The target is a Fic family protein from Gammaproteobacteria.

Target sequence (residues unprefixed): MSFVLAKTRFYEVYGDQLNDRQARIVSRVFAEGRKGFEDGITTRKYEAITKCPNRTASRDLSDLIAKGIIIPLPDGGRTTRYELTMVEPALPGLMRK

Starting antibody Fv (heavy chain H:, light chain L:, each numbered sequentially): VH: QVQLVQSGAEMKKPGSSVKVSCKASGGSFSSHRTDWVRQAPGQGLEWMGGIIMLIGTAKYAEKFQGRLTITADRATNTAYMELSSLRFEDTAIYYCARLSSSGKTGESTWYWGQGTLVTVSS VL: DIVMTQSPLSLPVTPGEPASISCRSNQSLDPDLISPLLNWYLQRPGQSPQVLIYFASNRQPGVPDRFSGSGSGTDFTLKISRVEAEDVGVYYCMQLYYKPYTFGPGTKVDIK

Backbone model:
Amino acid sequence: MSFVLAKTRFYEVYGDQLNDRQARIVSRVFAEGRKGFEDGITTRKYEAITKCPNRTASRDLSDLIAKGIIIPLPDGGRTTRYELTMVEPALPGLMRK
Amino acid sequence: QVQLVQSGAEMKKPGSSVKVSCKASGGSFSSHRTDWVRQAPGQGLEWMGGIIMLIGTAKYAEKFQGRLTITADRATNTAYMELSSLRFEDTAIYYCARLSSSGKTGESTWYWGQGTLVTVSS
Amino acid sequence: DIVMTQSPLSLPVTPGEPASISCRSNQSLDPDLISPLLNWYLQRPGQSPQVLIYFASNRQPGVPDRFSGSGSGTDFTLKISRVEAEDVGVYYCMQLYYKPYTFGPGTKVDIK
């Protein structure tokens, strides 16, 4: 129930700012649920899901960062991961600052 | 074409507050982010904060935390900034701006208001 | 906060000749090899800033092709291949990677 509300609110705020590739990655993250949010988005995942070249993925991700639609997750290694900016949390504790 | 139109110049005394408006026209902006940037006379540009109208929660540069309030009125597509406890150093041109992309293409969203001069003097 | 610097701070130019402006950040603006979150603005005298280049190298529609941007990581360059009189003003770089967004100090371009 609250996850459905969070998804609806996300699209209400950001949906008209997404190109088709960006919409596909966002849809996948929501479809994966809690695991999708915890795993985050990498350049590799973006390329695999959207079937686009690295240059396109790189520009699309920078565009999402500039729009405030994704933010960097805390560093867990060499590859930066990004998470969707939630307007309302899907689960308690996942929206810790 | 989208335009950001700001309220007029203000003359203020130290210790008072100023509220500047920024109205978006020429399209729908309910999902848009509005940023505030100021420029003191002869100086460079300084980002102050920003707000996404639909979220209604603002982000602030730490320097302005506690003195700056950014709000939005979705019904009128208008963002506001209010700076309290004004000092002589707050004399500047205050710009609202779209510092992020919007829409599916992105490149058509980089624009600035005309600026609002705020002069703080005794 | 991400600190931005620019060099030179003042750049006298002769129309028709090339010009080059350097911008440097104290942190990478493309840490996962994404397009660098670095924009270039021109503020002409008495005007609001206008975007020239976004994400380091992408020219905004309507900006003449004599303007180009390049760079990655922490080092970025704006080039004007043939300066024209209308190019006078102050050029700012700005990073969009992390809030607060921060600007370089500006490079004032003037005709000699």

Every structure and effect on binding described here is a computational prediction, not a measurement.

## Variant 1

Problem: Does H:Ser31Gly, in CDR-H1, reduce the binder's hold on the target?

Solution: No, the predicted hold becomes firmer. Glycine gives up serine's hydrogen bond to Asp16 but keeps the backbone bond to Gln17, and H:Leu54 gains packing on Glu12. Losing the side chain may let the loops settle better against this helix. This becomes the baseline.

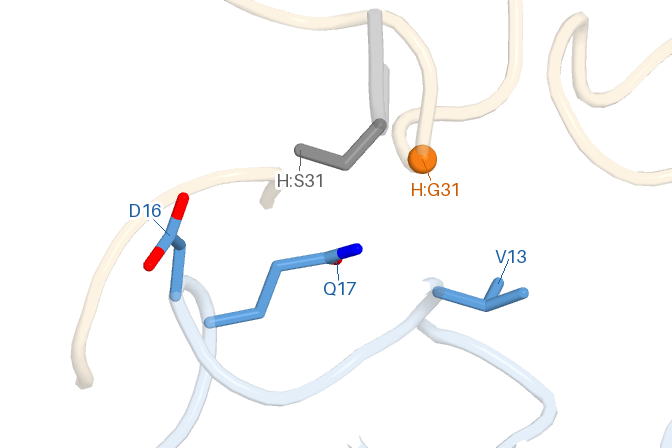
H:Ser31Gly beside Val13, Asp16 and Gln17, with the old side chain gray, the new orange and target residues blue. Here and below, any dashes link polar atoms that lie close in one sampled model; the text counts only contacts that most of the models share.

## Variant 2

Problem: Before H:Met53Pro + H:Gly106Asp + L:Ile34Ala goes on the order sheet, does it hurt binding?

Solution: No, it is predicted to help. H:Asp106 gives CDR-H3 a salt bridge with Arg21. In CDR-L1, L:Ala34 trades packing on Leu61 for a backbone hydrogen bond to Ser58. Neither residue at H:53 makes steady contact. The credit cannot be divided, and all three mutations join the baseline.

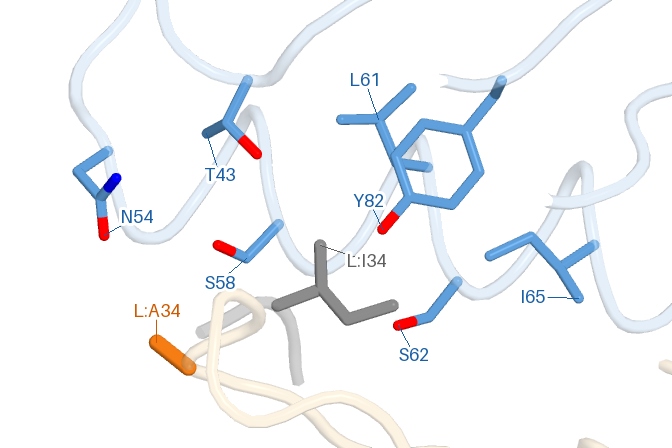
L:Ile34Ala near Ser58, Leu61 and Ser62.

## Variant 3

Problem: Would H:Leu54Tyr + L:Asp30Thr hurt how the binder sticks?

Solution: No, likely no real effect. In CDR-H2, tyrosine packs on Glu12 and Val13 as leucine does. L:Thr30 loses aspartate's hydrogen bonds to Thr80 and Tyr82. The pose shifts, and new contacts, including a bond from H:His32 to Asp16, may compensate. The baseline stays.

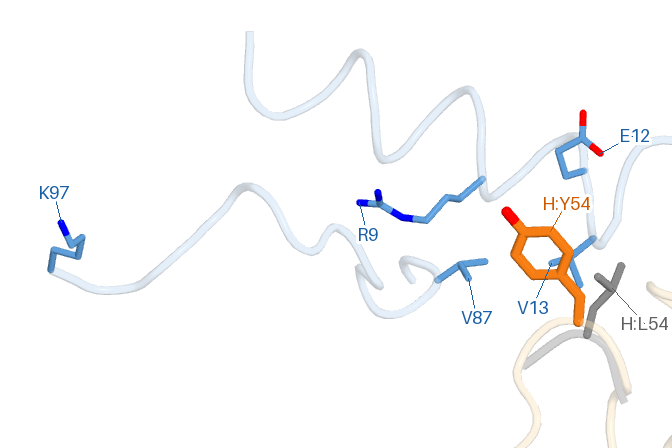
H:Leu54Tyr near Glu12 and Val13.

## Variant 4

Problem: Does H:Gly31Asn + H:Thr105Arg loosen the binder's grip?

Solution: No, the modelled grip is about the same. H:Asn31 keeps the Gln17 bond and adds packing and a hydrogen bond with Val13. H:Arg105 loses threonine's bond to Asn19 and packing on Asp63. Gain and loss may cancel, and the baseline stands.

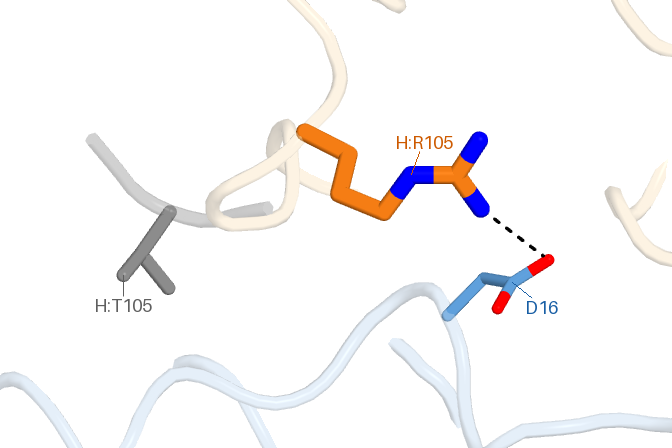
H:Thr105Arg with Asp16, the old binder laid onto the new pose.

## Variant 5

Problem: If we order H:Ile55Ser + L:Asp32Leu + L:Tyr101Ile, will binding suffer?

Solution: Yes, predicted binding suffers badly. Small, polar H:Ser55 loses isoleucine's hydrophobic packing on Val13 and Val87. L:Leu32 still packs on Thr80 but exchanges its hydrogen bonds there for a backbone bond to Tyr82. L:Ile101 loses only a glancing touch on Ala66. The Arg21 salt bridge also disappears. The lost hydrophobic packing is a plausible cause, though untested alone.

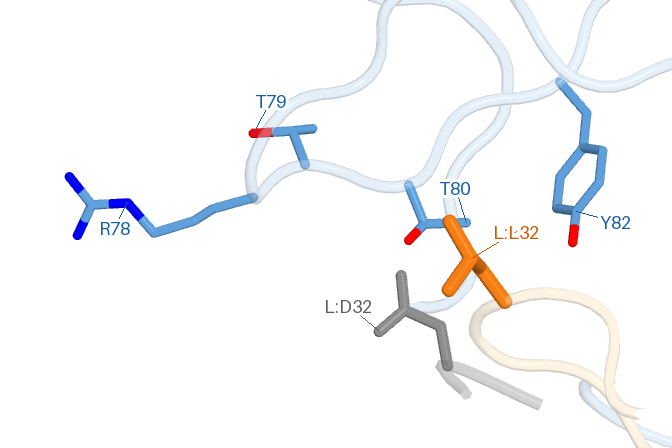
L:Asp32Leu near Thr80 and Tyr82.

## Variant 6

Problem: Would H:Arg33Gly + L:Leu33Glu + L:Ser35Ile weaken the interaction?

Solution: Yes, it is predicted to hurt severely, and no reliable complex emerges. In the baseline, H:Arg33 hydrogen-bonds to Ala66's backbone, L:Leu33 packs on Ser58 and Leu61, and L:Ser35 lies against Ser58, Arg59 and Ser62. All three hold the same helix, so removing arginine's bond or putting a charge against Leu61 could each be costly.

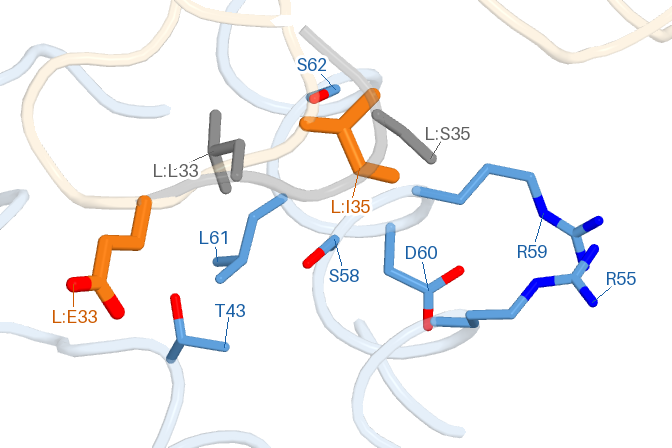
L:Ser35Ile + L:Leu33Glu near Ser58, Arg59, Leu61 and Ser62, laid onto the baseline pose.

## Variant 7

Problem: Does H:Ser28Asn + H:Leu54Arg reduce the hold on the target?

Solution: Yes, the computed hold drops sharply. H:Asn28 turns a marginal contact with Asp16 into a hydrogen bond. H:Arg54 keeps the Val13 packing, bonds to Glu12's backbone and forms a salt bridge with Asp16. However, CDR-H3 loses contacts with Lys67, Asn19 and Asp63. Reaching for Asp16 may pull the binder away from more useful partners.

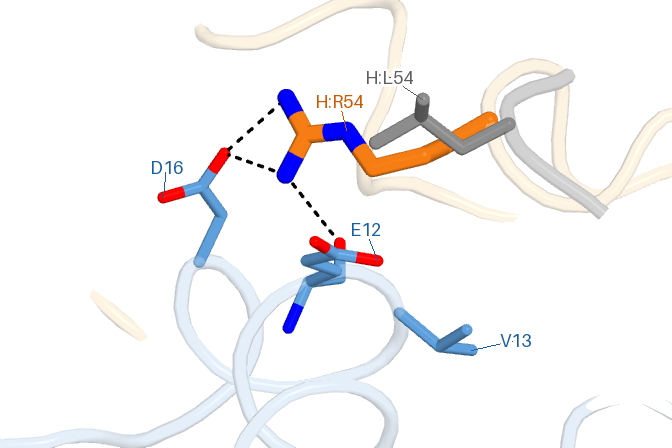
H:Leu54Arg near Glu12, Val13 and Asp16, the old binder laid onto the new pose.

## Variant 8

Problem: Before we commit to L:Ser35Tyr + L:Leu37Pro, does it harm binding?

Solution: No, the prediction improves. L:Tyr35 retains serine's contacts, extends the packing to Arg55 and adds a backbone bond to Ser58. An aromatic ring can lie well along arginine side chains. L:Pro37 keeps Ser62 and Ile65, releases Ala66 and may stiffen CDR-L1. L:Tyr97 gains a hydrogen bond to Tyr82, while the Arg21 salt bridge goes. The pair joins the baseline.

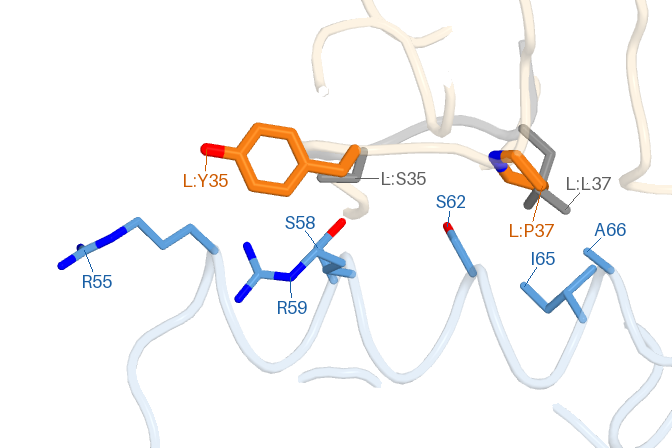
L:Ser35Tyr + L:Leu37Pro along Arg55, Ser58, Arg59, Ser62 and Ile65.

## Variant 9

Problem: Would H:Ser30Arg + H:Arg33Ala + L:Pro37Ala make the binder stick less well?

Solution: Yes, much less well by prediction, with no dependable pose. H:Ser30 has no steady contact to lose. Alanine cannot reproduce H:Arg33's bonds to the backbone of Ala66 and Lys67, and offers less surface than L:Pro37 to Ser62 and Ile65. Both variants lacking this arginine fare badly, suggesting an anchor at the helix end, though neither isolates it.

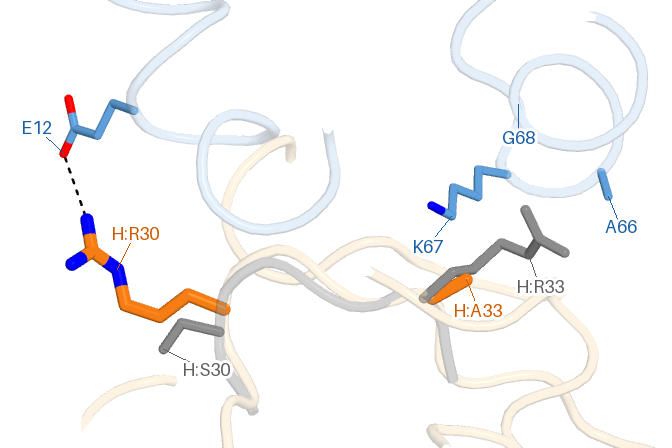
H:Arg33Ala + H:Ser30Arg with Glu12, Ala66, Lys67 and Gly68.

## Variant 10

Problem: Does L:Tyr97Glu, in CDR-L3, weaken the grip?

Solution: Yes, the predicted grip is far weaker, and the binder finds no convincing placement. Tyrosine packs on Ile65, Pro72 and Tyr82 and hydrogen-bonds to the last. This lone mutation suggests that the largely nonpolar patch prefers a ring to a charge.

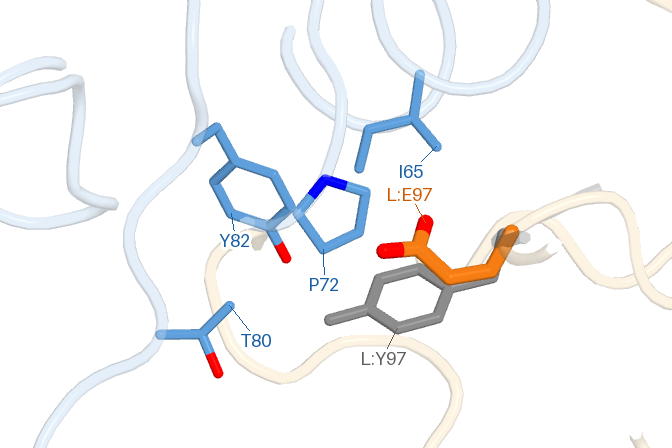
L:Tyr97Glu near Ile65, Pro72 and Tyr82, laid onto the baseline pose.

## Variant 11

Problem: Should we expect H:Pro53Met + L:Tyr35Ser + L:Tyr97Arg to hurt binding?

Solution: Yes, modelled binding falls steeply. H:53 still makes no steady contact. L:Ser35 keeps the backbone bonds but loses packing on Arg55 and Arg59. L:Arg97 reaches Pro72 and Tyr82, yet loses Ile65 and the hydrogen bond. The Arg21 salt bridge returns, apparently without making up for two missing rings.

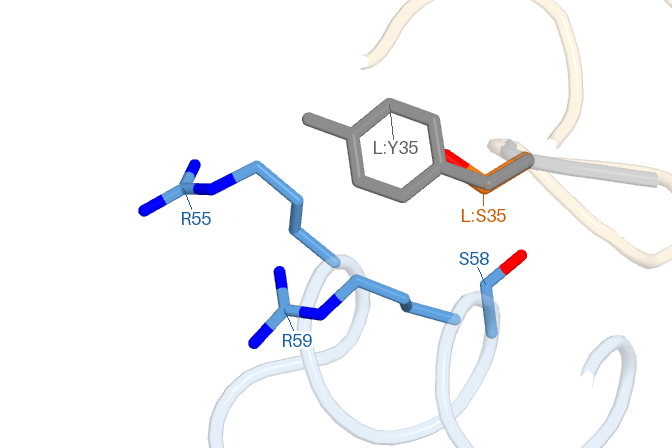
L:Tyr35Ser near Arg55, Ser58 and Arg59.

## Variant 12

Problem: Would H:Gly31Ser + L:Asn58Tyr + L:Tyr97Asp hurt how the binder sticks?

Solution: Yes, it is predicted to hurt greatly, leaving no trustworthy complex. H:Ser31 undoes a helpful mutation, and L:Tyr58 adds bulk where asparagine only grazes Arg59. L:Asp97 is the likeliest cause, since glutamate there is damaging by itself.

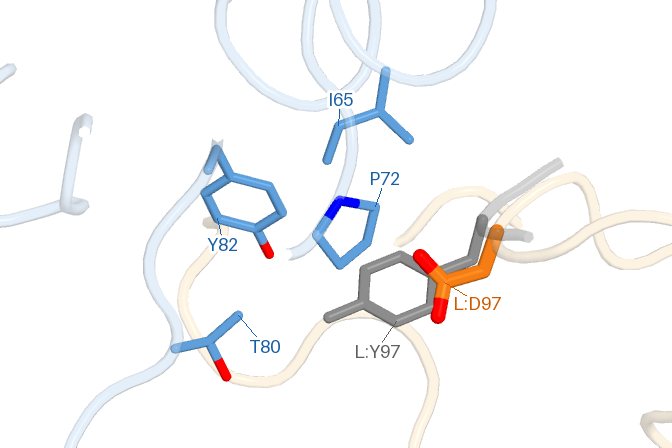
L:Tyr97Asp near Ile65, Pro72 and Tyr82, laid onto the baseline pose.

## Variant 13

Problem: Does L:Tyr98Phe reduce the binder's hold?

Solution: No, the computed hold is essentially unaffected. Both rings pack on Pro72, so the hydroxyl appears unnecessary. The baseline keeps tyrosine.

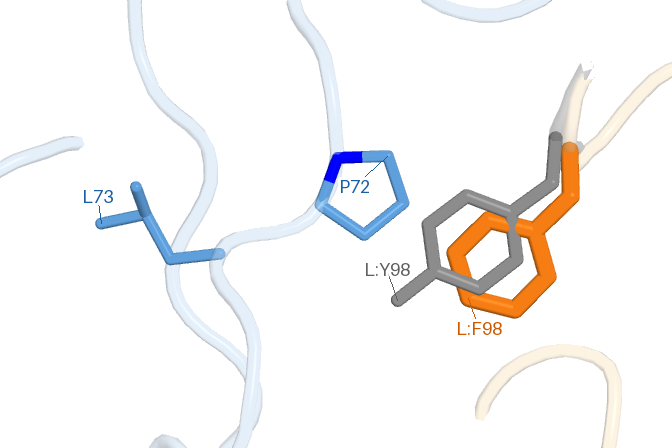
L:Tyr98Phe near Pro72 and Leu73.

## Variant 14

Problem: Before H:Gly31Ser + L:Leu33Asp is ordered, does it hurt binding?

Solution: Yes, predicted binding suffers heavily, and the pose becomes uncertain. Serine at H:31 still permits a modelled complex in the starting design, so suspicion falls on L:Asp33. Like glutamate earlier, it puts a charge where leucine packs on Ser58 and Leu61.

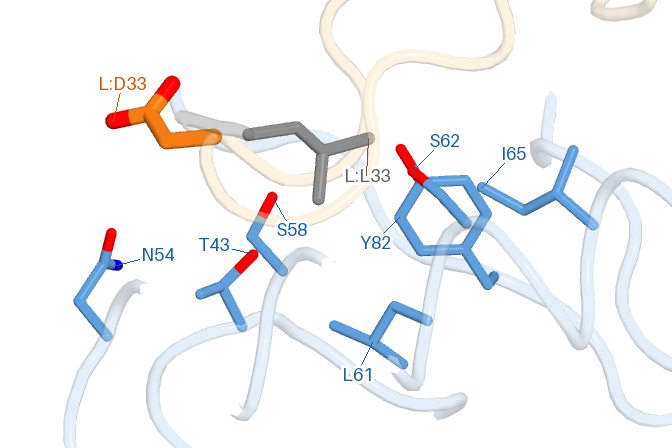
L:Leu33Asp near Ser58 and Leu61, laid onto the baseline pose.

## Variant 15

Problem: Would H:Thr57Asn + H:Ser101Leu impair binding?

Solution: Yes, the prediction is far worse, with no credible docking. H:Thr57 makes no steady contact, and H:Ser101 only brushes Gln17, Asp63 and Lys67. Leucine might crowd that polar spot, but the contacts do not settle the cause.

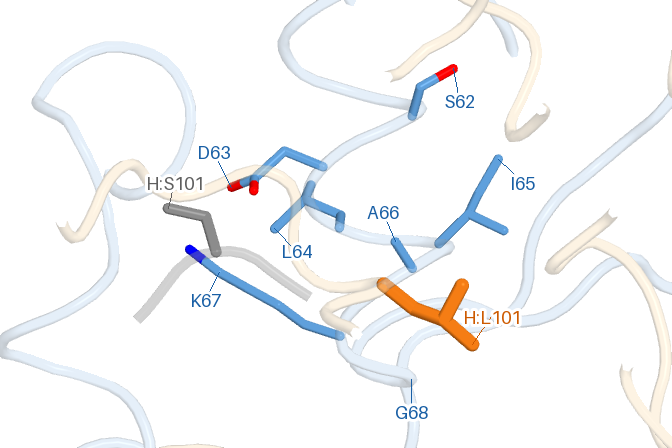
H:Ser101Leu near Asp63 and Lys67, laid onto the baseline pose.

## What the predictions favor

The best design is variant 8, carrying H:Ser31Gly + H:Met53Pro + H:Gly106Asp + L:Ile34Ala + L:Ser35Tyr + L:Leu37Pro. Its predicted binding is far better than the starting design's, with a confidently modelled interface.

Final sequence: VH: QVQLVQSGAEMKKPGSSVKVSCKASGGSFSGHRTDWVRQAPGQGLEWMGGIIPLIGTAKYAEKFQGRLTITADRATNTAYMELSSLRFEDTAIYYCARLSSSGKTDESTWYWGQGTLVTVSS VL: DIVMTQSPLSLPVTPGEPASISCRSNQSLDPDLAYPPLNWYLQRPGQSPQVLIYFASNRQPGVPDRFSGSGSGTDFTLKISRVEAEDVGVYYCMQLYYKPYTFGPGTKVDIK

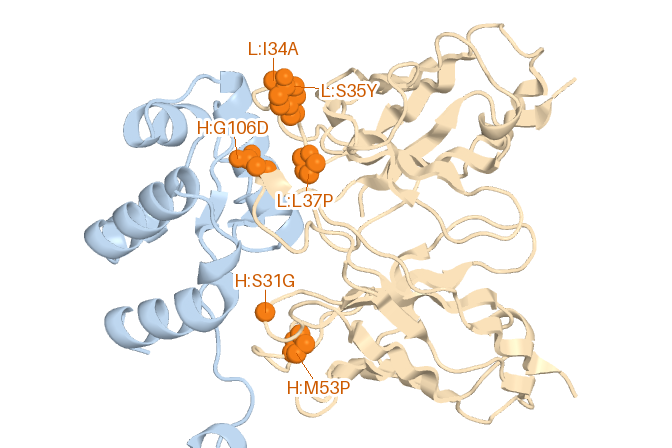
The final complex, with the target pale blue, the binder pale orange and mutated side chains as orange spheres.

The predictions favor a binder that covers the target helix from Arg55 to Lys67: tyrosine at L:35 along the arginines, leucine at L:33 on Leu61, proline at L:37 on Ser62 and Ile65, and arginine at H:33 bonding to the backbone at the helix end. Most of these preferences come from combined mutations. The clearest is for tyrosine at L:97, against Ile65, Pro72 and Tyr82, while either tyrosine or phenylalanine serves at L:98.

Around Val13 and Gln17, they favor glycine over serine at H:31, with leucine or tyrosine at H:54 and isoleucine at H:55. They argue against charges at L:33 and L:97, shrinking H:Arg33 and, more tentatively, bulk at H:101. Extra bonds to Asp16 bring no predicted gain in these variants, and the Arg21 salt bridge appears optional.